User: How can an antibody grip a surface where greasy helical side chains sit among charges of both signs? The target is a plasmid maintenance system killer protein from a Chitinophagaceae bacterium.

Target sequence: MITSITHKGLRKFYEEGDAALLDNRYLIKLEMIMSALDAITEEKDITALGKNIHKLKGNYEGYWSLNITGNLRMIFKFEKQNILNIDLVDYH

Starting antibody Fv: VH: QVQLVESGGGVVQPGGSLRLSCAASGFEFSDSPMHWVRQVPGKGLEWVAIISSRTNSKYYADSVQGRFTISRDNSKKTLFLRMNSLRAEDTAVYYCAKDLGIWLVLPYWGQGTLVTVSS VL: DIQMTQSPSTLSASVGDRVTITCRASQGIDDDLAWYQQKPGKAPKLLIYKADSLQSGVPSRFSGSGSGTEFTLTITSLQPEDFATYYCQQFYIGVTFGQGTKVEIK

This is the structural model for those sequences.
């Protein structure tokens, strides 16, 4: 279950349906991913998302990274049964 | 088993309207995004619309934006496509479809219903 | 829009042959590609998703490969039931299908 979203644009989109701070090209993809994350209750559900997701290390202990495009990642923390601190990161 | 059955296709005049239905069974309908995809006879496939499960957000291909409306009735497990201002190029077999969850890929399709727009 | 171009448009082969179909994207799409089979009068059937992941219930003679702009579907031993039209589909930005490749059994 999603309990917090760090990214302001994604939070407005998820909570209010307001897409003004997001790239319109990816809205459907983001909607699908957010729906899948909200259904997660255990760690195996995350790994079942396939080869596009991996666990982070170091300062991001307990975080996961999901590839959205070649340079765009969604990161989040998994804690107990919850998805927290969802953020969008552009890796250039 | 996932089953999708479209109905409501037929012959209409240009500028006319038609409402398609898709009866769904074999999965938790209220938890699933649902899609319409069409295929012009003898041509390729075109994605038409999606309705999300959580927010009822609706997205349309540019070719139908402003003319078609996707909707759902979760209590009746039914997906709808209301088509207004129909044009000859809207002539196609219309399929409802269910995605794979996280990816915009379509493992489940109905049998399709034919819409013919002609004078 | 991302255009998907398939080759060949039509392919004739014998039972037992190895068949390869190519799909090209007009821009990089990572591995956001699926393959479908469609028989006359039937809806498309998903074969492969994420370029190389086999959908449940699909025979292991089907495989996919590629990333970026160039992708292939391979049938390692063509069976009589594999006569069909095959479509690729991208889902990197929106959804676009290729024009199809018709596989005919000699």

Model: It has to cover the nonpolar patch without stranding the charges. Every structure here is computed, and every verdict on binding comes from prediction rather than measurement. H: and L: mark the antibody's heavy and light chains, each numbered sequentially; unprefixed residues are the target's.

Initially, the heavy chain covers Ile28, Met32, Ile33 and Leu49 and meets the acids Glu31 and Asp38, while light-chain aspartates pair with Lys29 and Lys51. The starting design is the reference until a mutant beats it.

User: Rate H:I102L+H:L104H for its effect on binding.

Model: Harmful, the prediction says. In CDR-H3, H:Leu102 keeps the isoleucine's contacts with Ile33, Ala36 and Leu49, but H:His104 holds only Ile28 and gives up Met32. H:Tyr59 also loses its packing. A polar ring may suit this greasy patch poorly, though neither mutation is isolated.

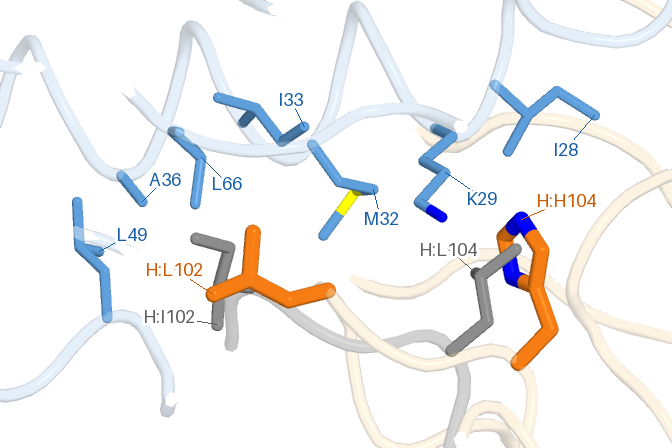
H:I102L+H:L104H near Ile28, Met32, Ile33 and Leu49, with old side chains gray, new ones orange and target residues blue. The close-ups each come from a single predicted structure, whose polar contacts are dashed; the discussion ignores those that don't recur across predictions.

User: Does H:S52D enhance affinity, reduce it or leave it alone?

Model: It is predicted to be neutral. This CDR-H2 serine hydrogen-bonds to Glu31. Aspartate puts a like charge there but bonds to Ser35, while H:Ser57 picks up Glu31, so the effects may cancel.

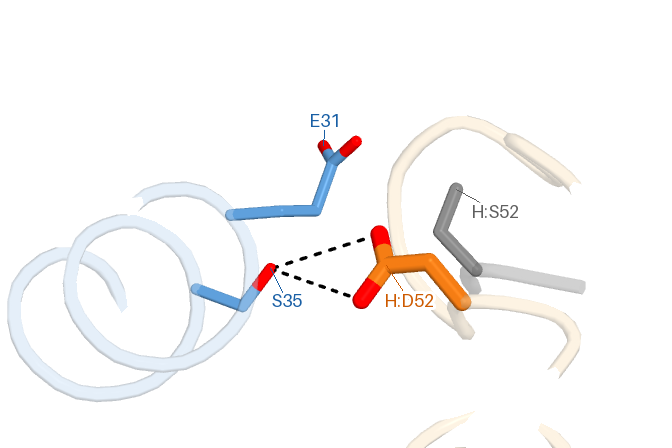
H:S52D beside Glu31 and Ser35.

User: How would H:S52V+L:K50R fare against the reference?

Model: Likely on par, in the model. Valine rests against Glu31, and H:Ser57 supplies a replacement hydrogen bond. In CDR-L2, L:Arg50 keeps the backbone bond to Lys51, which needs no particular side chain.

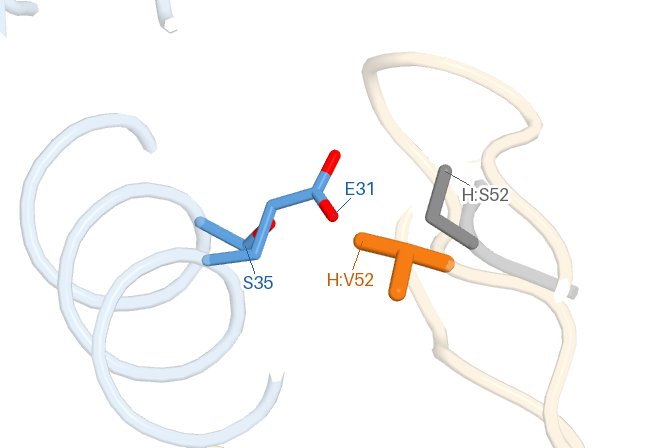
H:S52V beside Glu31 and Ser35.

User: Claim: H:R54Y and the reference bind about equally. True or false?

Model: True, as predicted. The CDR-H2 arginine's salt bridge to Asp38 goes, but tyrosine bonds to the Tyr14 backbone and lies against Tyr14 and Glu31, apparently a fair exchange.

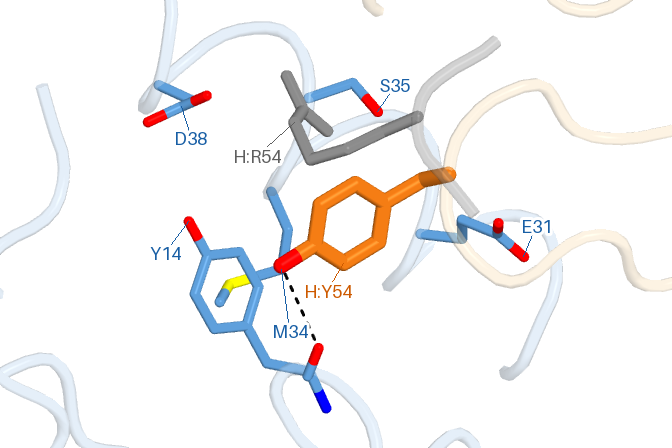
H:R54Y among Tyr14, Glu31, Ser35 and Asp38.

User: Can I order H:R54G+H:Y59M+L:D52Q without worrying about losing binding?

Model: No, predicted binding drops. Glycine forfeits the Asp38 salt bridge, and methionine only grazes the target where the CDR-H2 tyrosine covered Leu27 and Ile28. Lys51 loses its salt bridges to both L:Asp52 and L:Asp31. Any of these could contribute.

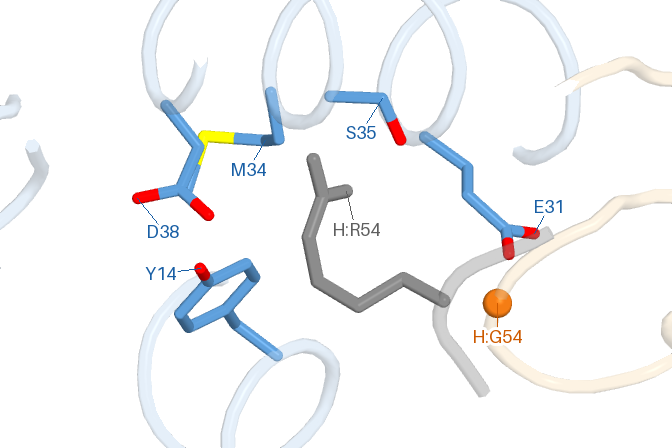
H:R54G with Tyr14, Glu31, Ser35 and Asp38.

User: True or false: with H:S52I, the antibody no longer binds as well as the reference.

Model: False; it is predicted to bind better and becomes the reference. Isoleucine trades the serine's hydrogen bond for packing alone against Glu31, while H:Ser57 bonds to that acid and H:Tyr59 closes against it. Isoleucine may fill the space more completely than valine, leaving the polar work to its neighbours.

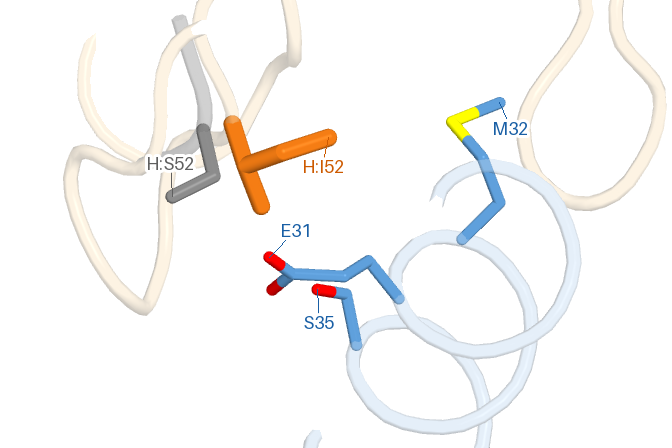
H:S52I beside Glu31, Met32 and Ser35.

User: How do you rate H:I52L+H:Y59F?

Model: Most likely harmful, by prediction. Leucine touches Ile28 as well as Glu31, and phenylalanine still covers Leu27 and Ile28. However, Glu31 loses the hydrogen bonds it has in the reference from H:Tyr59 and H:Ser57, which plausibly outweighs the new contacts.

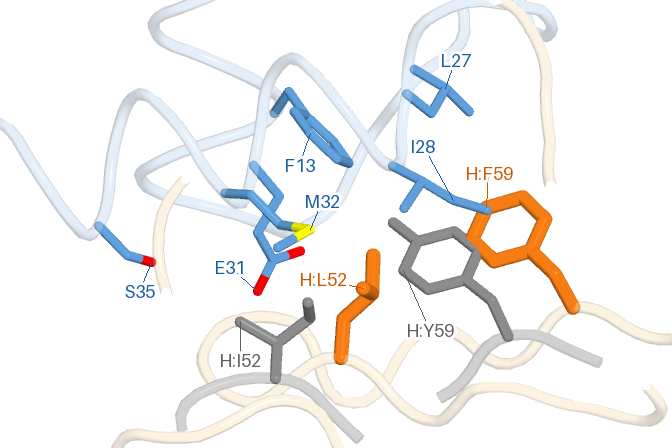
H:I52L+H:Y59F around Leu27, Ile28 and Glu31.

User: Categorise H:L104I+L:V95A by its effect on affinity.

Model: Affinity-enhancing in the model, so both mutations enter the reference. H:Ile104 covers Ile28 and Met32 as leucine did, and position L:95 in CDR-L3 has no lasting target contact either way. H:Ile50 gains Met32 and L:Ser53 bonds to Lys51, but other contacts disappear, so the cause is unclear.

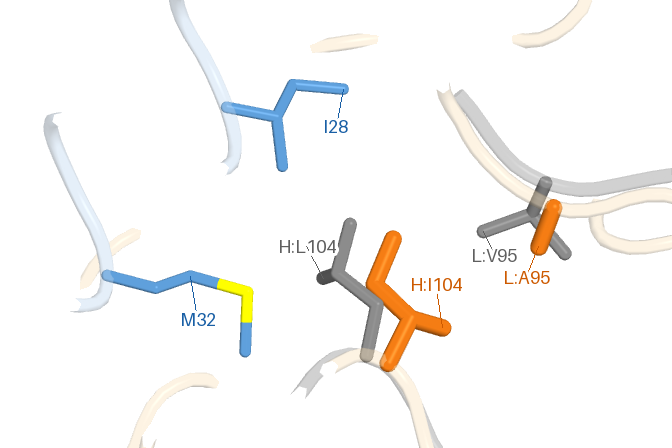
H:L104I+L:V95A, with Ile28 and Met32 drawn.

User: Were the antibody to carry H:G101Q, how would it compare?

Model: It is expected to match the reference. This CDR-H3 glycine only brushes Met32. Glutamine reaches Leu49, and H:Ser53 bonds to Ser35, without an evident payoff.

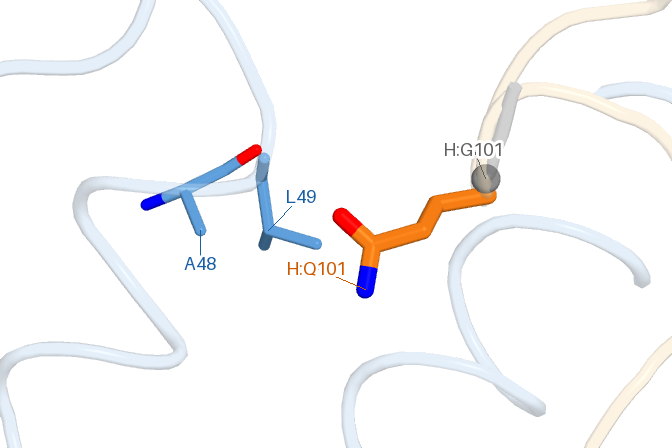
H:G101Q near Ala48 and Leu49.

User: I claim H:I102D+L:D52E+L:Y92A binds about as well as the reference. Does it?

Model: No, it is predicted to bind far worse. H:Ile102 sits against Ile33, Leu49 and Leu66; aspartate keeps only Leu49 and brings charge into a nonpolar hollow. The longer L:Glu52 loses the Lys51 salt bridge, and L:Ala92 in CDR-L3 loses tyrosine's Thr69 packing and backbone bond to Lys29. The blame cannot be apportioned.

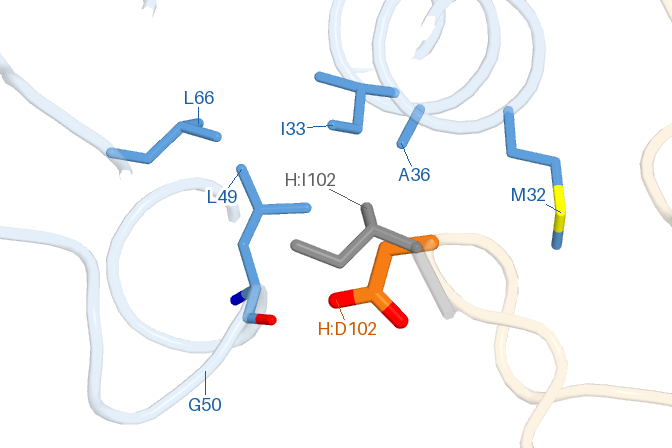
H:I102D among Ile33, Leu49 and Leu66.

User: Is L:F91Y safe to order?

Model: Yes, predicted binding holds steady. Either ring at this CDR-L3 position only skims Lys29, and the added hydroxyl finds no target partner.

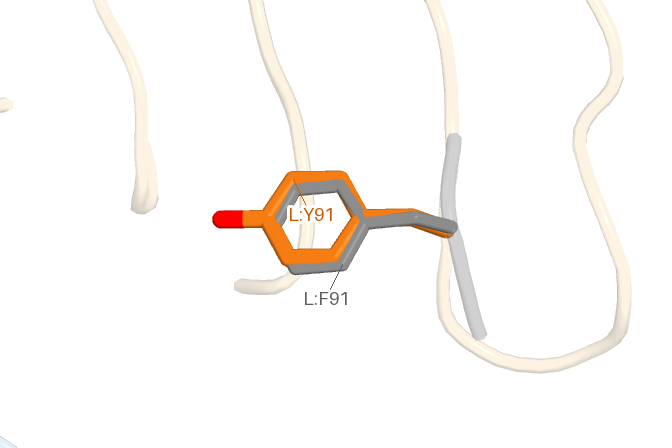
L:F91Y, with no target residue close enough to draw.

User: True or false: H:Y59M+H:I102Y+L:S53N falls short of the reference.

Model: True, its predicted binding is far weaker. H:Met59 keeps Ile28 but loses Leu27 and Glu31, and L:Asn53 drops the serine's bond to Lys51. H:Tyr102 adds Met32 to the isoleucine's contacts, so touching more residues there does not rescue the combination.

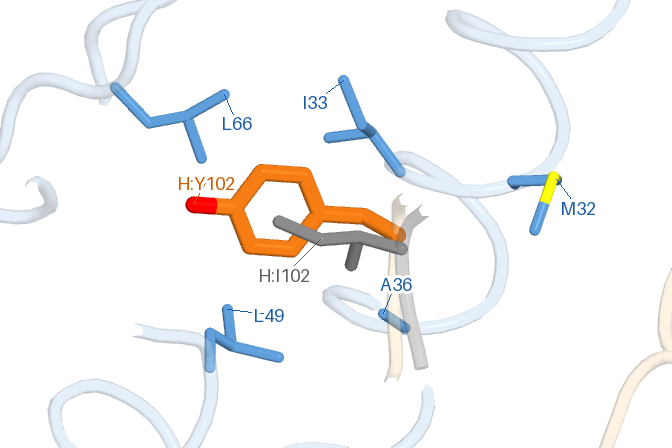
H:I102Y among Met32, Ile33, Leu49 and Leu66.

User: What rating does H:S57R+L:K50N+L:I93F get?

Model: Neutral, according to the prediction. H:Arg57 replaces a hydrogen bond to Glu31 with a salt bridge and touches Phe13. L:Asn50 keeps the backbone bond to Lys51 but stops packing against it, and L:Phe93 in CDR-L3 adds Thr69 to Arg25 and Tyr26. Gains and losses may balance.

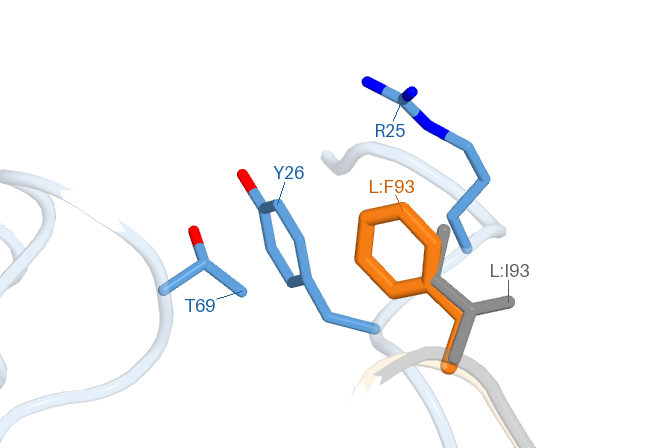
L:I93F beside Arg25, Tyr26 and Thr69.

User: Which category fits H:I52T: enhancing, reducing or neutral?

Model: It is predicted to reduce affinity. Threonine still touches Glu31, so the contacts alone do not explain this. It is branched like isoleucine but smaller and more polar, which suggests that nonpolar bulk matters here.

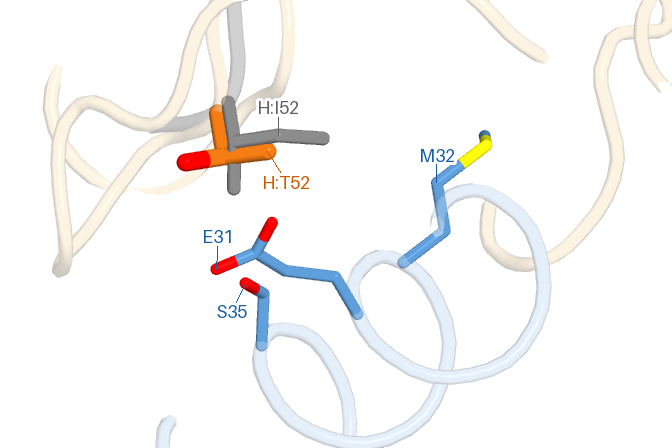
H:I52T beside Glu31, Met32 and Ser35.

User: How would the antibody fare with H:Y59F+L:D32P+L:D52N?

Model: Far worse than the reference, in the model. Phenylalanine keeps the packing but cannot hydrogen-bond to Glu31. Proline in CDR-L1 removes the Lys29 salt bridge, and asparagine removes the one to Lys51. L:Tyr92 and L:Ser53 also release those lysines. Stripping partners from three charges at once is probably the cost.

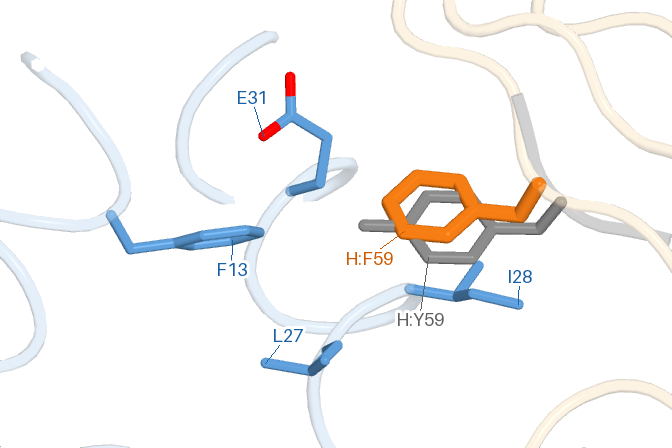
H:Y59F with Phe13, Leu27, Ile28 and Glu31.

User: Claim: H:G101Q+L:Y92H+L:I93V ties with the reference. True or false?

Model: False; it is predicted to bind better, and all three mutations carry forward. L:His92 preserves the Lys29 backbone bond and Thr69 packing, while L:Val93 keeps Arg25 but leaves Tyr26. H:Gln101 makes only glancing contacts, and H:Ser53 gains two bonds to Ser35. H:G101Q alone is neutral, so the light-chain mutations probably contribute, though the contacts do not show how.

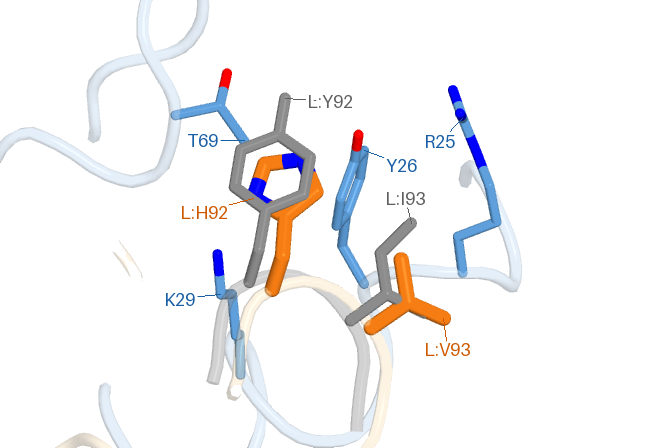
L:Y92H+L:I93V near Arg25, Tyr26, Lys29 and Thr69.

User: Could I order H:Y59D+L:D30T+L:V93I and keep the binding?

Model: No, predicted binding falls sharply. H:Asp59 retains only Ile28 and puts an acid where tyrosine bonded to Glu31. L:Thr30 in CDR-L1 loses the bond to the Gly70 backbone, while L:Ile93 touches Arg25 as valine did. The Ser35 bonds and Asp38 salt bridge also vanish, suggesting a wider disturbance of CDR-H2.

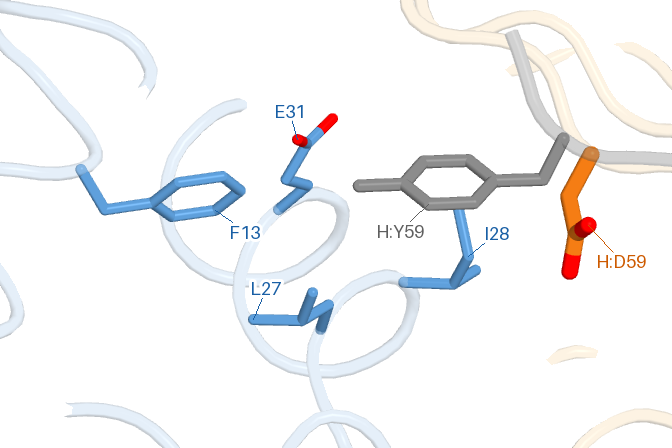
H:Y59D with Phe13, Leu27, Ile28 and Glu31.

User: Which design comes out best, and what does this target want?

Model: The best carries H:S52I+H:G101Q+H:L104I+L:Y92H+L:I93V+L:V95A. It is predicted to bind far better than the start, with a confidently modelled interface.

Final sequence: VH: QVQLVESGGGVVQPGGSLRLSCAASGFEFSDSPMHWVRQVPGKGLEWVAIIISRTNSKYYADSVQGRFTISRDNSKKTLFLRMNSLRAEDTAVYYCAKDLQIWIVLPYWGQGTLVTVSS VL: DIQMTQSPSTLSASVGDRVTITCRASQGIDDDLAWYQQKPGKAPKLLIYKADSLQSGVPSRFSGSGSGTEFTLTITSLQPEDFATYYCQQFHVGATFGQGTKVEIK

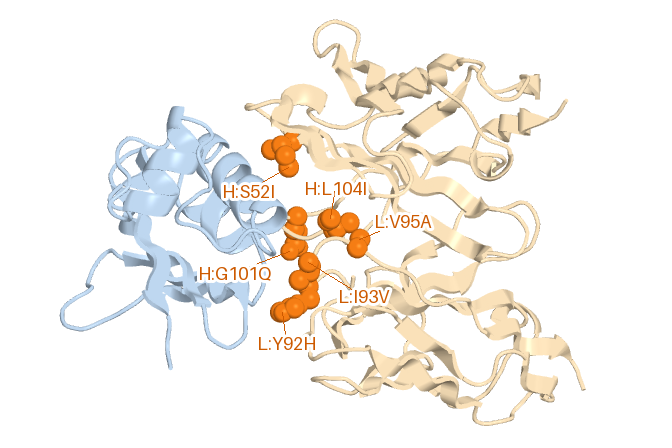
The final complex, with the target pale blue, the antibody pale orange and side chains that differ from the start as orange spheres.

The predictions favor aliphatic side chains over the greasy patch: H:Ile50 on Ile28 and Met32, H:Ile104 on Met32, and H:Ile102 against Ile33, Leu49 and Leu66, with H:Trp103 alongside. At Glu31 they favor isoleucine at H:52, the only single mutation that improves on its reference, with hydrogen bonds from H:Thr55, H:Ser57 and H:Tyr59.

Around that core, they favor keeping H:Ser53 on Ser35, L:Asp32 paired with Lys29, L:Asp30 bonded to Gly70, a polar partner for Lys51, and a ring at L:92 against Thr69. H:54 accepts arginine or tyrosine, and L:50 and L:91 tolerate the changes tried.

They disfavor threonine in place of H:Ile52. Every mutant that replaces H:Tyr59, H:Ile102 or L:Asp52, or puts histidine at H:104, also fares worse, although those warnings all come from combined mutations.